Fitting an antibody to a glutamate and its neighbours

A glutamate sits in a loop just after two glycines, with more acidic side chains and a patch of methionines nearby. This is the site an antibody Fv faces on nucleoid-associated protein U27_04817, from Candidatus Moduliflexota. Every structure and binding outcome here comes from prediction, and none has been measured.

The target: MLKGLGGLGNLANMGNLMKQVQEVQAKLADIEEELAHQVVKGTAGGEMVTVEANGKQEILTVTIDPELLTPEELDMLQDMIVAATNQALEASRDLRVQRMSQLTGGLKIPGLI

The starting Fv: VH: QVQLQESGAELVRPGASVKLSCKASGYTFTDRSFNWVKQRPGQGLEWIGNIKTENDSMNYNQKFKDKATLTVDKSSNTAYIQLSSPTSEDSAVYYCTRIHVSSAYWGQGTTLTVSA VL: DIQLTQSPALMSASPGEKVTMTCSASSSKVPIYWYQQKPRSSPKPWIYLNKKLASGVPARFSGSGSGTSYSLTISSMEAEDAATYYCQQIFILPYTFGGGTKLELK

Predicted starting complex, target first:
């Protein structure tokens, strides 16, 4: 909202603000590509299940200890996969929040995160 | 067959850094972590953290993050815990352990005494 | 973090009595490991994944549990069963132990 605009001082302030917004927008594509190549992990049952994800919340790998591959351990295995996956996705979200905070100098911008 | 041999008992002055060791022998999976557990006299067990031999990946209990430093020597299959600035609250038995789905292997424990 | 609360902290039993101790978890569907510890000894694996007996554990021991409540049961107390029992979870980091149940021979 640009009410009360008067003189070159107000126009220069709005131009400076628009430049800052454009710089953030121009960097978003770089950040998205950076996040796509960063890996985070979630684990459950010690090292029995490990899930890797990238910073864009995409699951990359699931690693399962072969000792869990029996019929009697199926329910436990499923629970561990859920837990490890949720941990990896939480780490992915945290990574994005941290990277976006560095871009904005610590300001939380609604809808950007 | 798997054995975890911990270093001998230690008596240290407050503030004097100390490093305890745990050597694994026999057949072991190199992709498993060494875990460290603290037990104060007459008290329960606390997990300190772990370190994976293959890639030195570490996880710490937040309570011990500024107290303990975990390292591993892959060539000797030996894990270490270094305690910084020990106080009387650090007097305890320290266990190393490796955990599998259907078993766990525990060292004999190292007693650390921090003199008052 | 998953907190484990063991009860009772201390109990005693005569030979032949049934013994039951509990471990309550702050989250559901947590696989529980049980350890037996005698004085001046390291903990020994006793029960893994809620109900499976570790190697060498007598058949009088059993584990059960679902949801947030887990138990270790001795069908008939023997003198050698006097020890402290700990529950542990290694489901998610940080790994945690219960406070222990000390079982004494009466």
């Amino acid at each position: 909202m640009l009410k009360g605009l008067g003189g070159l001082g107000n126009l220069a302030n709005m131009g400076n603000l628009m430049k800052q917004v454009q710089e953030v927008q121009a960097k978003l594509a770089d950040i998205e590509e950076e996040l796509a190549h960063q890996v985070v992990k979630g684990t459950a049952g010690g090292e029995m299940v490990t899930v890797e994800a990238n910073g864009k919340q995409e699951i990359l790998t699931v690693t399962i200890d072969p000792e869990l591959l029996t019929p009697e351990e199926l329910d436990m295995l499923q629970d561990m996969i859920v837990a490890a996956t949720n941990q990896a996705l939480e780490a992915s979200r945290d990574l994005r929040v941290q990277r976006m905070s560095q871009l904005t100098g610590g300001l939380k911008i609604p809808g950007l995160i | 067959q798997v054995q975890l041999q911990e270093s001998g008992a230690e008596l240290v002055r407050p503030g004097a850094s100390v490093k305890l060791s745990c050597k694994a022998s026999g057949y072991t999976f190199t992709d498993r972590s060494f875990n460290w557990v603290k037990q104060r006299p007459g008290q329960g067990l606390e997990w300190i953290g772990n370190i994976k031999t293959e890639n030195d990946s570490m996880n710490y209990n937040q309570k011990f993050k500024d107290k303990a430093t975990l390292t591993v020597d892959k060539s000797s299959n030996t894990a270490y815990i270094q305690l910084s600035s020990p106080t009387s609250e650090d007097s305890a038995v320290y266990y190393c352990t490796r955990i599998h789905v259907s078993s766990a292997y525990w060292g004999q424990g190292t007693t650390l005494t921090v003199s008052a | 973090d998953i907190q484990l609360t063991q009860s009772p902290a201390l109990m005693s039993a005569s030979p032949g009595e049934k013994v039951t101790m509990t471990c309550s978890a702050s989250s559901s569907k947590v696989p529980i490991y049980w350890y037996q510890q005698k004085p001046r000894s390291s903990p020994k694996p006793w029960i893994y994944l809620n109900k499976k007996l570790a190697s060498g554990v007598p058949a009088r021991f059993s584990g059960s549990g679902s949801g947030t409540s887990y138990s270790l049961t001795i069908s008939s107390m023997e003198a050698e069963d006097a020890a402290t029992y700990y529950c542990q979870q290694i489901f998610i980091l940080p790994y945690t132990f219960g406070g222990g149940t000390k079982l004494e021979l009466k």

H: and L: mark the antibody's heavy and light chains, each numbered sequentially, and residues without a prefix, such as that glutamate, Glu47, belong to the target. Each trial edits the incumbent, the best design so far, and is judged against it.

Problem: What does H:D31N/H:K52N do in CDR-H1 and CDR-H2?

Solution: The pair is predicted to strengthen binding and joins the incumbent. H:Lys52 has no steady contact, whereas H:Asn52 hydrogen-bonds to Glu47. Position H:31 only grazes Glu47 either way, and L:Lys29 gains a salt bridge to Asp79. Both the new bond and the removal of a negative charge near Glu47 could contribute.

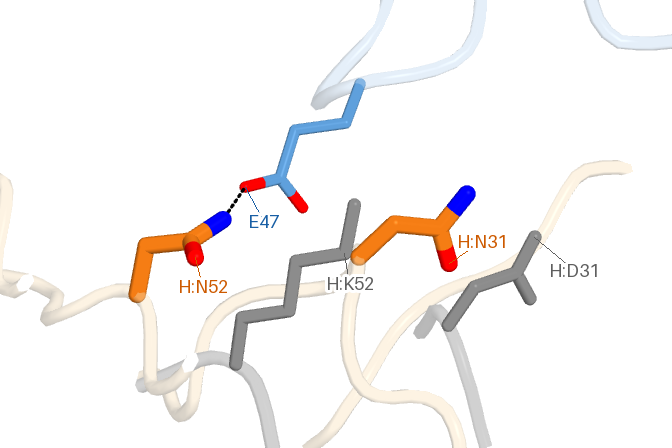
H:D31N/H:K52N beside Glu47, with old side chains gray, new ones orange and target residues blue. Dashes in these pictures mark polar contacts in a single prediction; some don't hold up in repeat predictions, and the text doesn't count them.

Problem: How does H:N31I/H:N52T fare at the same positions?

Solution: Predicted binding weakens sharply. Neither replacement holds a contact, so the hydrogen bond from H:52 to Glu47 goes. The H:Arg32 salt bridge to Asp65 and the L:Lys29 bridge also break. Threonine may be too short to stand in for asparagine, and isoleucine offers a carboxylate nothing polar.

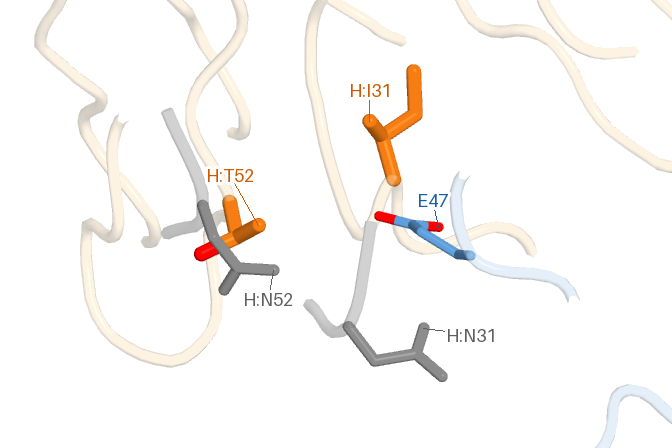
H:N31I/H:N52T near Glu47.

Problem: What happens when L:I90V trims a carbon from CDR-L3?

Solution: Predicted binding is essentially unchanged, and the incumbent stays. Like isoleucine, valine rests against Gly45 and Gly46 and bonds to them backbone to backbone. Those bonds use no side-chain atoms, which may be why the carbon is dispensable.

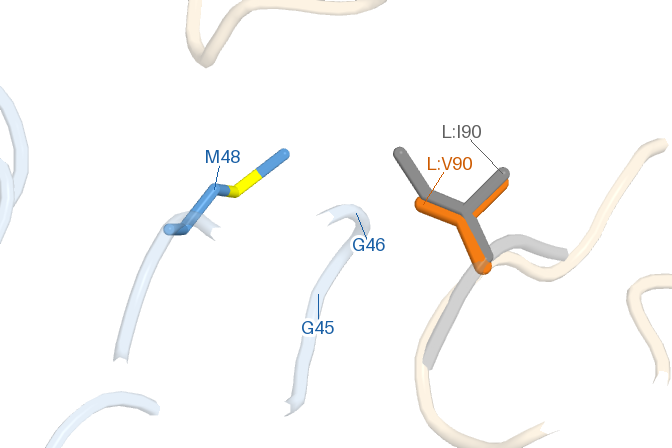
L:I90V with Gly45, Gly46 and Met48.

Problem: What comes of H:N31G/L:I92M, in CDR-H1 and CDR-L3?

Solution: These edits are predicted to weaken binding. H:Gly31 grazes Glu47 as asparagine does, while L:Met92 gives up isoleucine's faint touch on Ala83. The L:Lys29 bridge to Asp79 is lost too. Such marginal contacts explain little, though glycine might loosen its loop.

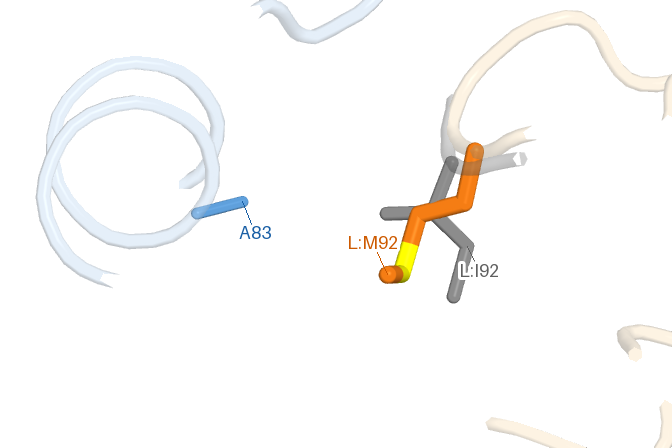
L:I92M near Ala83.

Problem: How does the interface respond to L:K52V in CDR-L2?

Solution: The model predicts much weaker binding. L:Lys52 forms a salt bridge with Glu73, which short, uncharged valine cannot replace. Farther off, H:Arg32 loses its bridge to Asp65 and L:Tyr33 leaves Met48. With only one residue changed, the inference is that this lysine helps seat the whole Fv.

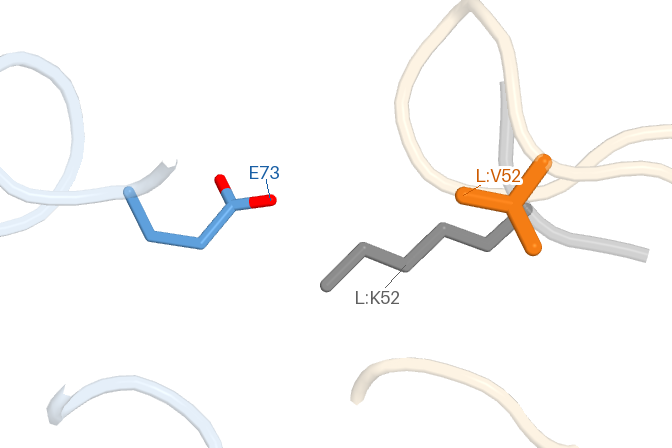
L:K52V near Glu73.

Problem: What is the effect of H:R32N/L:Y95F, in CDR-H1 and CDR-L3?

Solution: Binding is expected to weaken. H:Arg32 lies against Glu47 and pairs with Asp65, but asparagine merely brushes Glu47. The H:Ser33 backbone bond to Glu47 and the L:Lys29 bridge also go. L:Phe95 covers Gly46 as tyrosine does, so the lost arginine is the likelier cause, though this is not isolated.

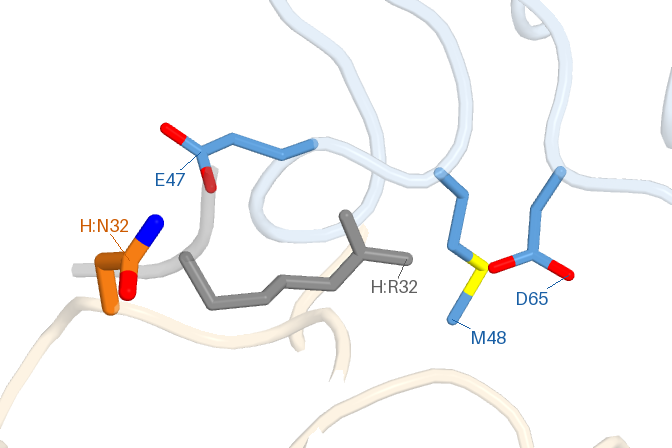
H:R32N with Glu47, Met48 and Asp65.

Problem: What does H:S33R do, one step along CDR-H1?

Solution: It is predicted to weaken binding. H:Ser33 holds Glu47 through both backbone and side chain. Arginine trades these bonds for a salt bridge, while H:Asn52 loses Glu47 and H:Ser102 loses its hydrogen bond to Glu67. Complementary charge apparently cannot make up for disturbing a close-fitting set of hydrogen bonds.

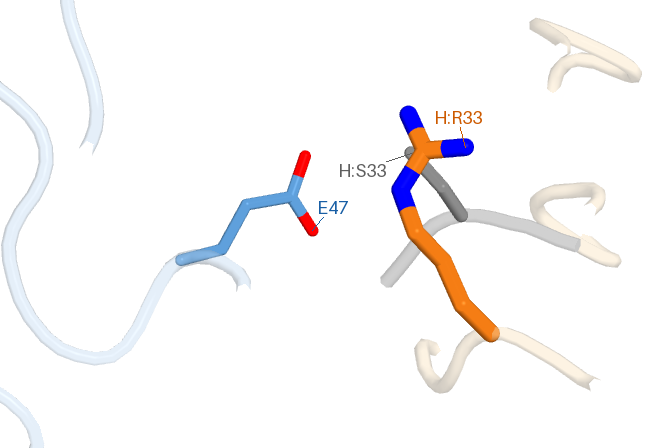
H:S33R beside Glu47.

Problem: How do H:R32Y/L:I90V behave together?

Solution: Predicted binding drops. H:Tyr32 has no bridge to Asp65 and scarcely reaches Glu47, while L:Val90 keeps its hold on the glycines. Glu67 picks up L:Tyr48 and L:Lys52 but loses H:Ser102, and H:Asn52 releases Glu47. Since the valine makes little difference alone, the arginine's replacement is probably responsible.

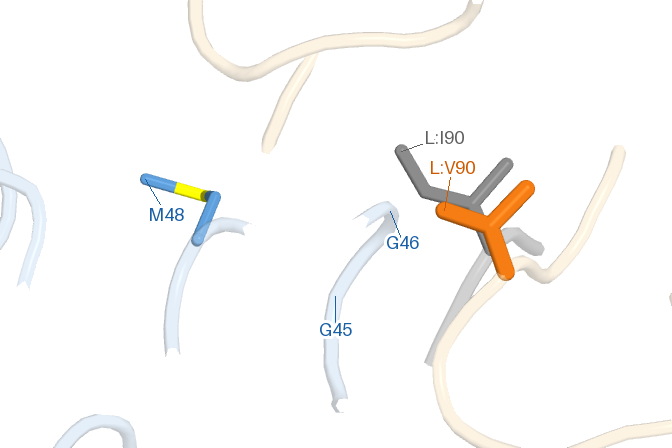
L:I90V with Gly45, Gly46 and Met48.

Problem: What follows from L:F91L/L:Y95I, both in CDR-L3?

Solution: Predicted binding falls steeply. In the incumbent, L:Phe91 bonds to the Gly45 backbone and lies across Asp79, Met80 and Ala83 on a helix, while L:Tyr95 covers Gly46. The variant cannot be placed reliably, so its contacts are unknown. Flat rings may cover these surfaces better than branched side chains, but their separate roles are unresolved.

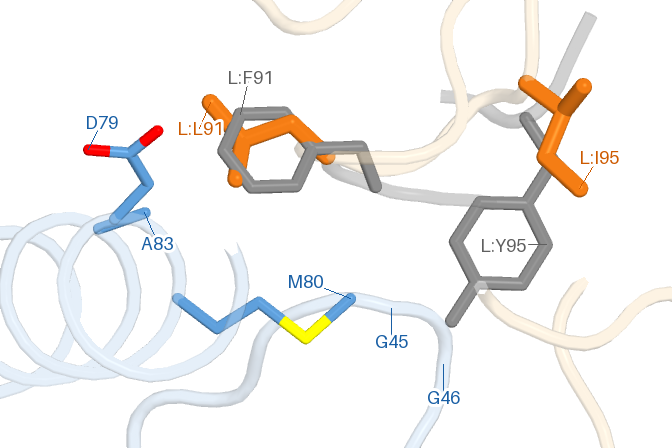
L:F91L/L:Y95I with Gly45, Gly46, Asp79, Met80 and Ala83.

Problem: Where does H:R32N/H:S33A leave CDR-H1?

Solution: The pair is predicted to weaken binding greatly. It removes the charge that meets Asp65 and the hydroxyl that meets Glu47, and no trustworthy arrangement of the complex emerges. Stripping neighbouring polar anchors plausibly leaves the loop little to grip with.

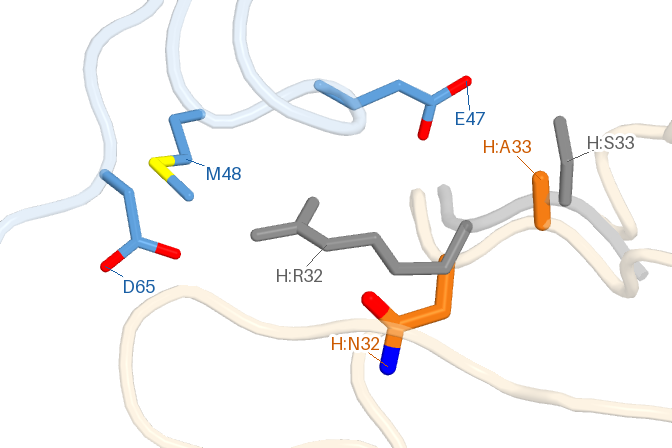
H:R32N/H:S33A with Glu47, Met48 and Asp65.

Problem: What about H:S33F/H:N55G, in CDR-H1 and CDR-H2?

Solution: Weaker binding is predicted. H:Phe33 leans on Glu47 without serine's hydrogen bonds, H:Asn52 lets go, and H:Arg32 switches its bridge from Asp65 to Glu47. H:Gly55 loses a slight touch on Lys41. A bulky ring probably disrupts the polar fit, though the glycine may share the cost.

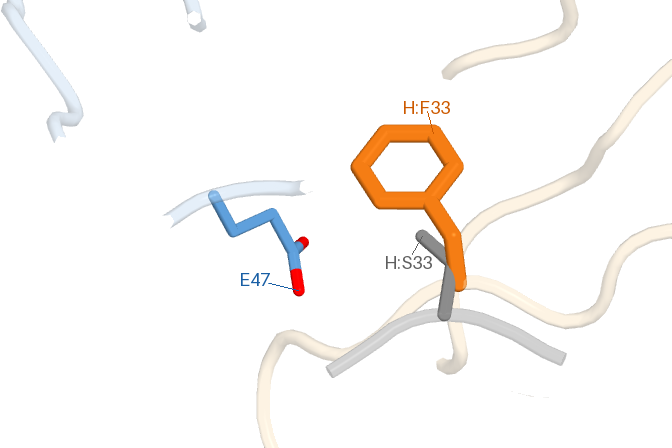
H:S33F beside Glu47.

Problem: What does L:I90L, a swap between isomers, change?

Solution: It lowers predicted binding strength. Leucine keeps the bonds and packing at Gly45 and Gly46, so local contacts do not explain the result. Elsewhere, H:Val101 leaves Leu68, L:Tyr33 leaves Met48, and Glu67 exchanges H:Ser102 for L:Tyr48. Isoleucine and valine both branch at the beta carbon, and leucine's later branch may shift how the Fv sits.

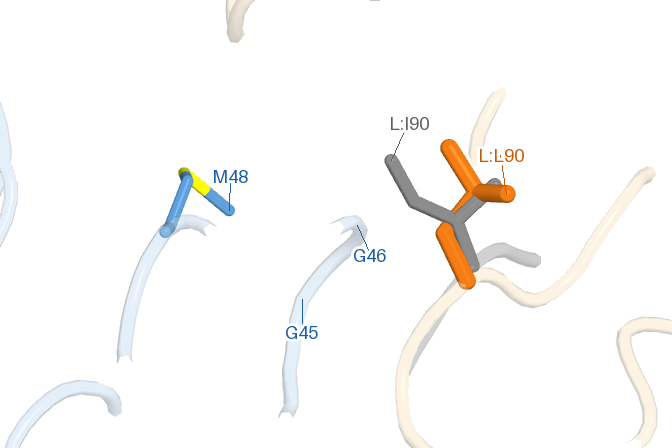
L:I90L with Gly45, Gly46 and Met48.

Problem: How does L:P31L fare in CDR-L1?

Solution: This edit is predicted to strengthen binding and is carried forward. The incumbent's proline rests on Met76, whereas leucine reaches Met48, Met76 and Met80. L:Leu49 also gains contact with Met48 and Leu68. Methionines are flexible and nonpolar, so they likely mould around the longer side chain and bury more hydrophobic surface.

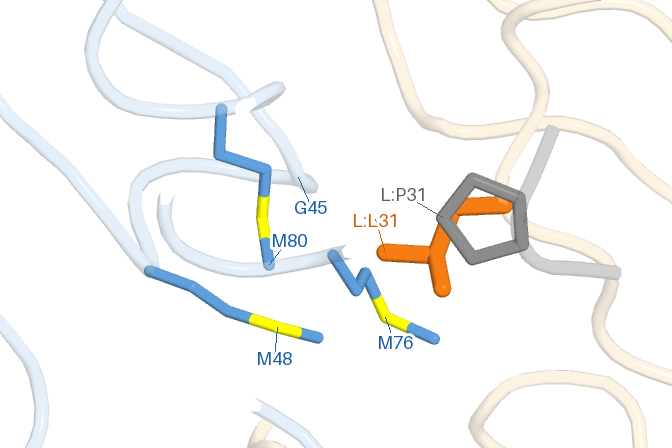
L:P31L with Gly45, Met48, Met76 and Met80.

Problem: What results from H:I99P/L:L49W, in CDR-H3 and CDR-L2?

Solution: The prediction is for weaker binding. L:Trp49 keeps leucine's contacts with Met48 and Leu68 but trades Met76 for Glu73, and H:Pro99 loses a glancing contact with Gly46. L:Leu31 slips off Met48 and H:Val101 off Leu68. Tryptophan may crowd the patch, or proline may reshape CDR-H3.

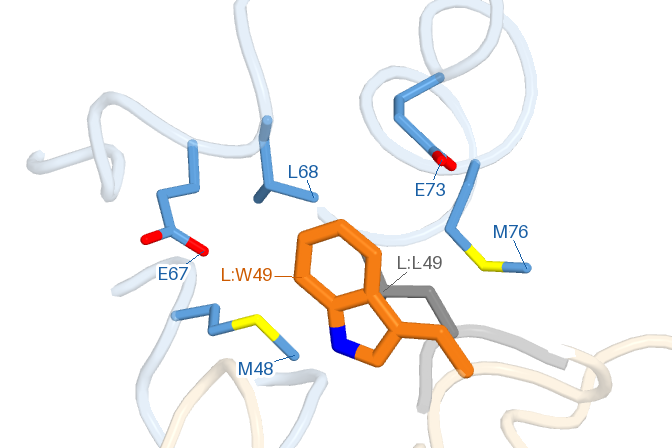
L:L49W with Met48, Glu67, Leu68, Glu73 and Met76.

Problem: What does the framework edit L:Y48K do?

Solution: It is expected to weaken binding. Tyrosine just reaches Glu67, and lysine finds no steady partner despite its opposite charge. H:Val101 loses contact with Asp65 and Glu67, and H:Arg32 stops resting on Glu47. The ring may matter mainly as support for neighbouring loops.

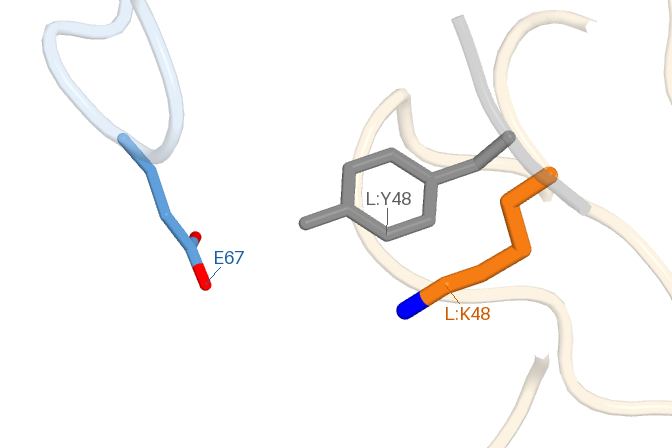
L:Y48K near Glu67.

Problem: How does H:S33T/L:Y48L turn out?

Solution: Predicted binding declines. H:Thr33 keeps a side-chain hydrogen bond to Glu47 but lacks serine's backbone bond, and L:Leu48 misses Glu67. The H:Arg32 bridge to Asp65 and the L:Lys52 bridge to Glu73 both break. Even an added methyl may crowd H:33, although losing the tyrosine ring could also account for the decline.

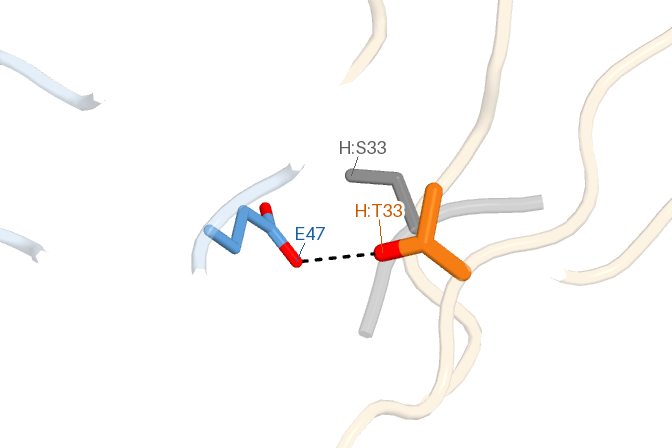
H:S33T beside Glu47.

Problem: What does H:N55D/H:S102K bring to CDR-H2 and CDR-H3?

Solution: Stronger binding is predicted, and both edits enter the incumbent. Where asparagine only skims Lys41 on a target strand, H:Asp55 forms a salt bridge, and H:Ser57 adds a hydrogen bond to the same lysine. H:Lys102 lies against Glu67 in place of serine's hydrogen bond, without forming a bridge. Each new charge faces an opposite one, so either edit may help.

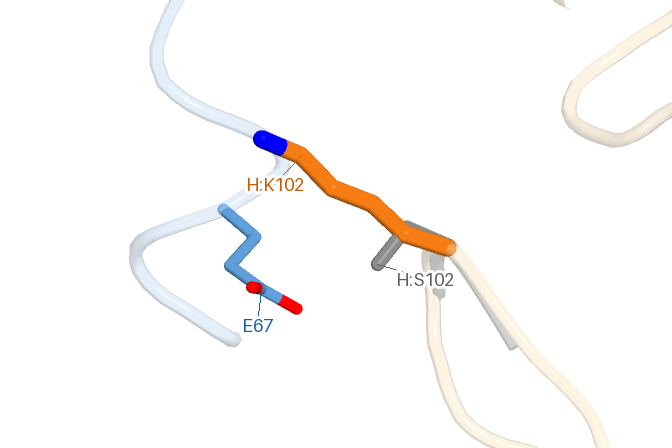
H:S102K beside Glu67.

Problem: What happens with H:D55G/L:L31R, in CDR-H2 and CDR-L1?

Solution: Predicted binding is far weaker. H:Gly55 cannot pair with Lys41, and the H:Ser57 bond goes as well. L:Arg31 keeps only Met76 of leucine's methionine contacts, and H:Asn52 loses Glu47. Removing a salt bridge and putting a charge on a hydrophobic patch probably both cost something.

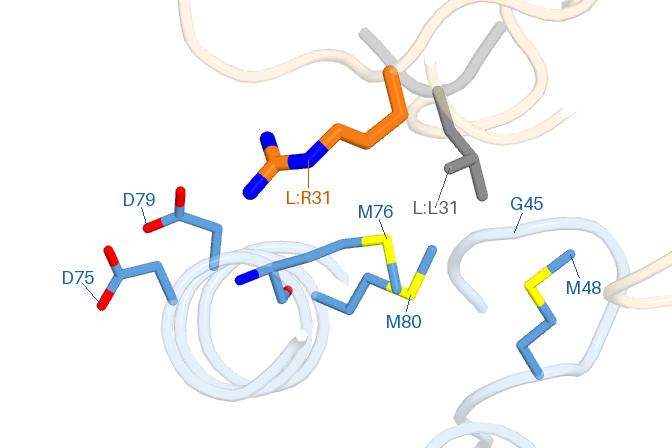
L:L31R with Met48, Met76, Asp79 and Met80.

The best design overall carries H:D31N/H:K52N/H:N55D/H:S102K/L:P31L. It is predicted to bind far more strongly than the starting Fv, with moderate confidence in the modelled interface.

Its sequence: VH: QVQLQESGAELVRPGASVKLSCKASGYTFTNRSFNWVKQRPGQGLEWIGNINTEDDSMNYNQKFKDKATLTVDKSSNTAYIQLSSPTSEDSAVYYCTRIHVKSAYWGQGTTLTVSA VL: DIQLTQSPALMSASPGEKVTMTCSASSSKVLIYWYQQKPRSSPKPWIYLNKKLASGVPARFSGSGSGTSYSLTISSMEAEDAATYYCQQIFILPYTFGGGTKLELK

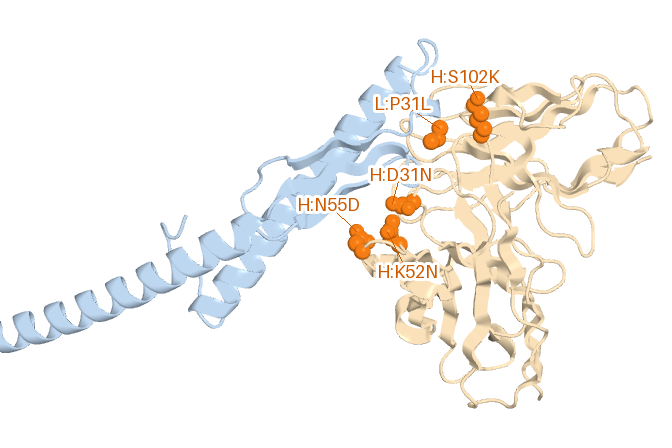
The whole final complex, with the target pale blue, the binder pale orange and side chains that differ from the start as orange spheres.

The predictions favor compact hydrogen-bond donors around Glu47, with serine at H:33 and asparagine at H:52. Around them, they favor charges that meet a specific partner: H:Arg32 with Asp65, H:Asp55 with Lys41, L:Lys29 with Asp79, and L:Lys52 with Glu72 and Glu73. H:Lys102 fits beside Glu67, though its own contribution is uncertain.

On the hydrophobic surface formed by Met48, Leu68, Met76 and Met80, the favored arrangement has leucines at L:31 and L:49, alongside H:Val101 and L:Tyr33. The glycine loop suits backbone pairing with CDR-L3, with isoleucine or valine at L:90 and aromatic rings kept at L:91 and L:95.

The predictions disfavor anything larger than serine at H:33, leucine at L:90, and the loss of H:Arg32, L:Lys52 or L:Tyr48. They also argue against adding positive charge merely because the site is acidic: designs with arginine at H:33 or L:31, or lysine at L:48, are all predicted to bind more weakly.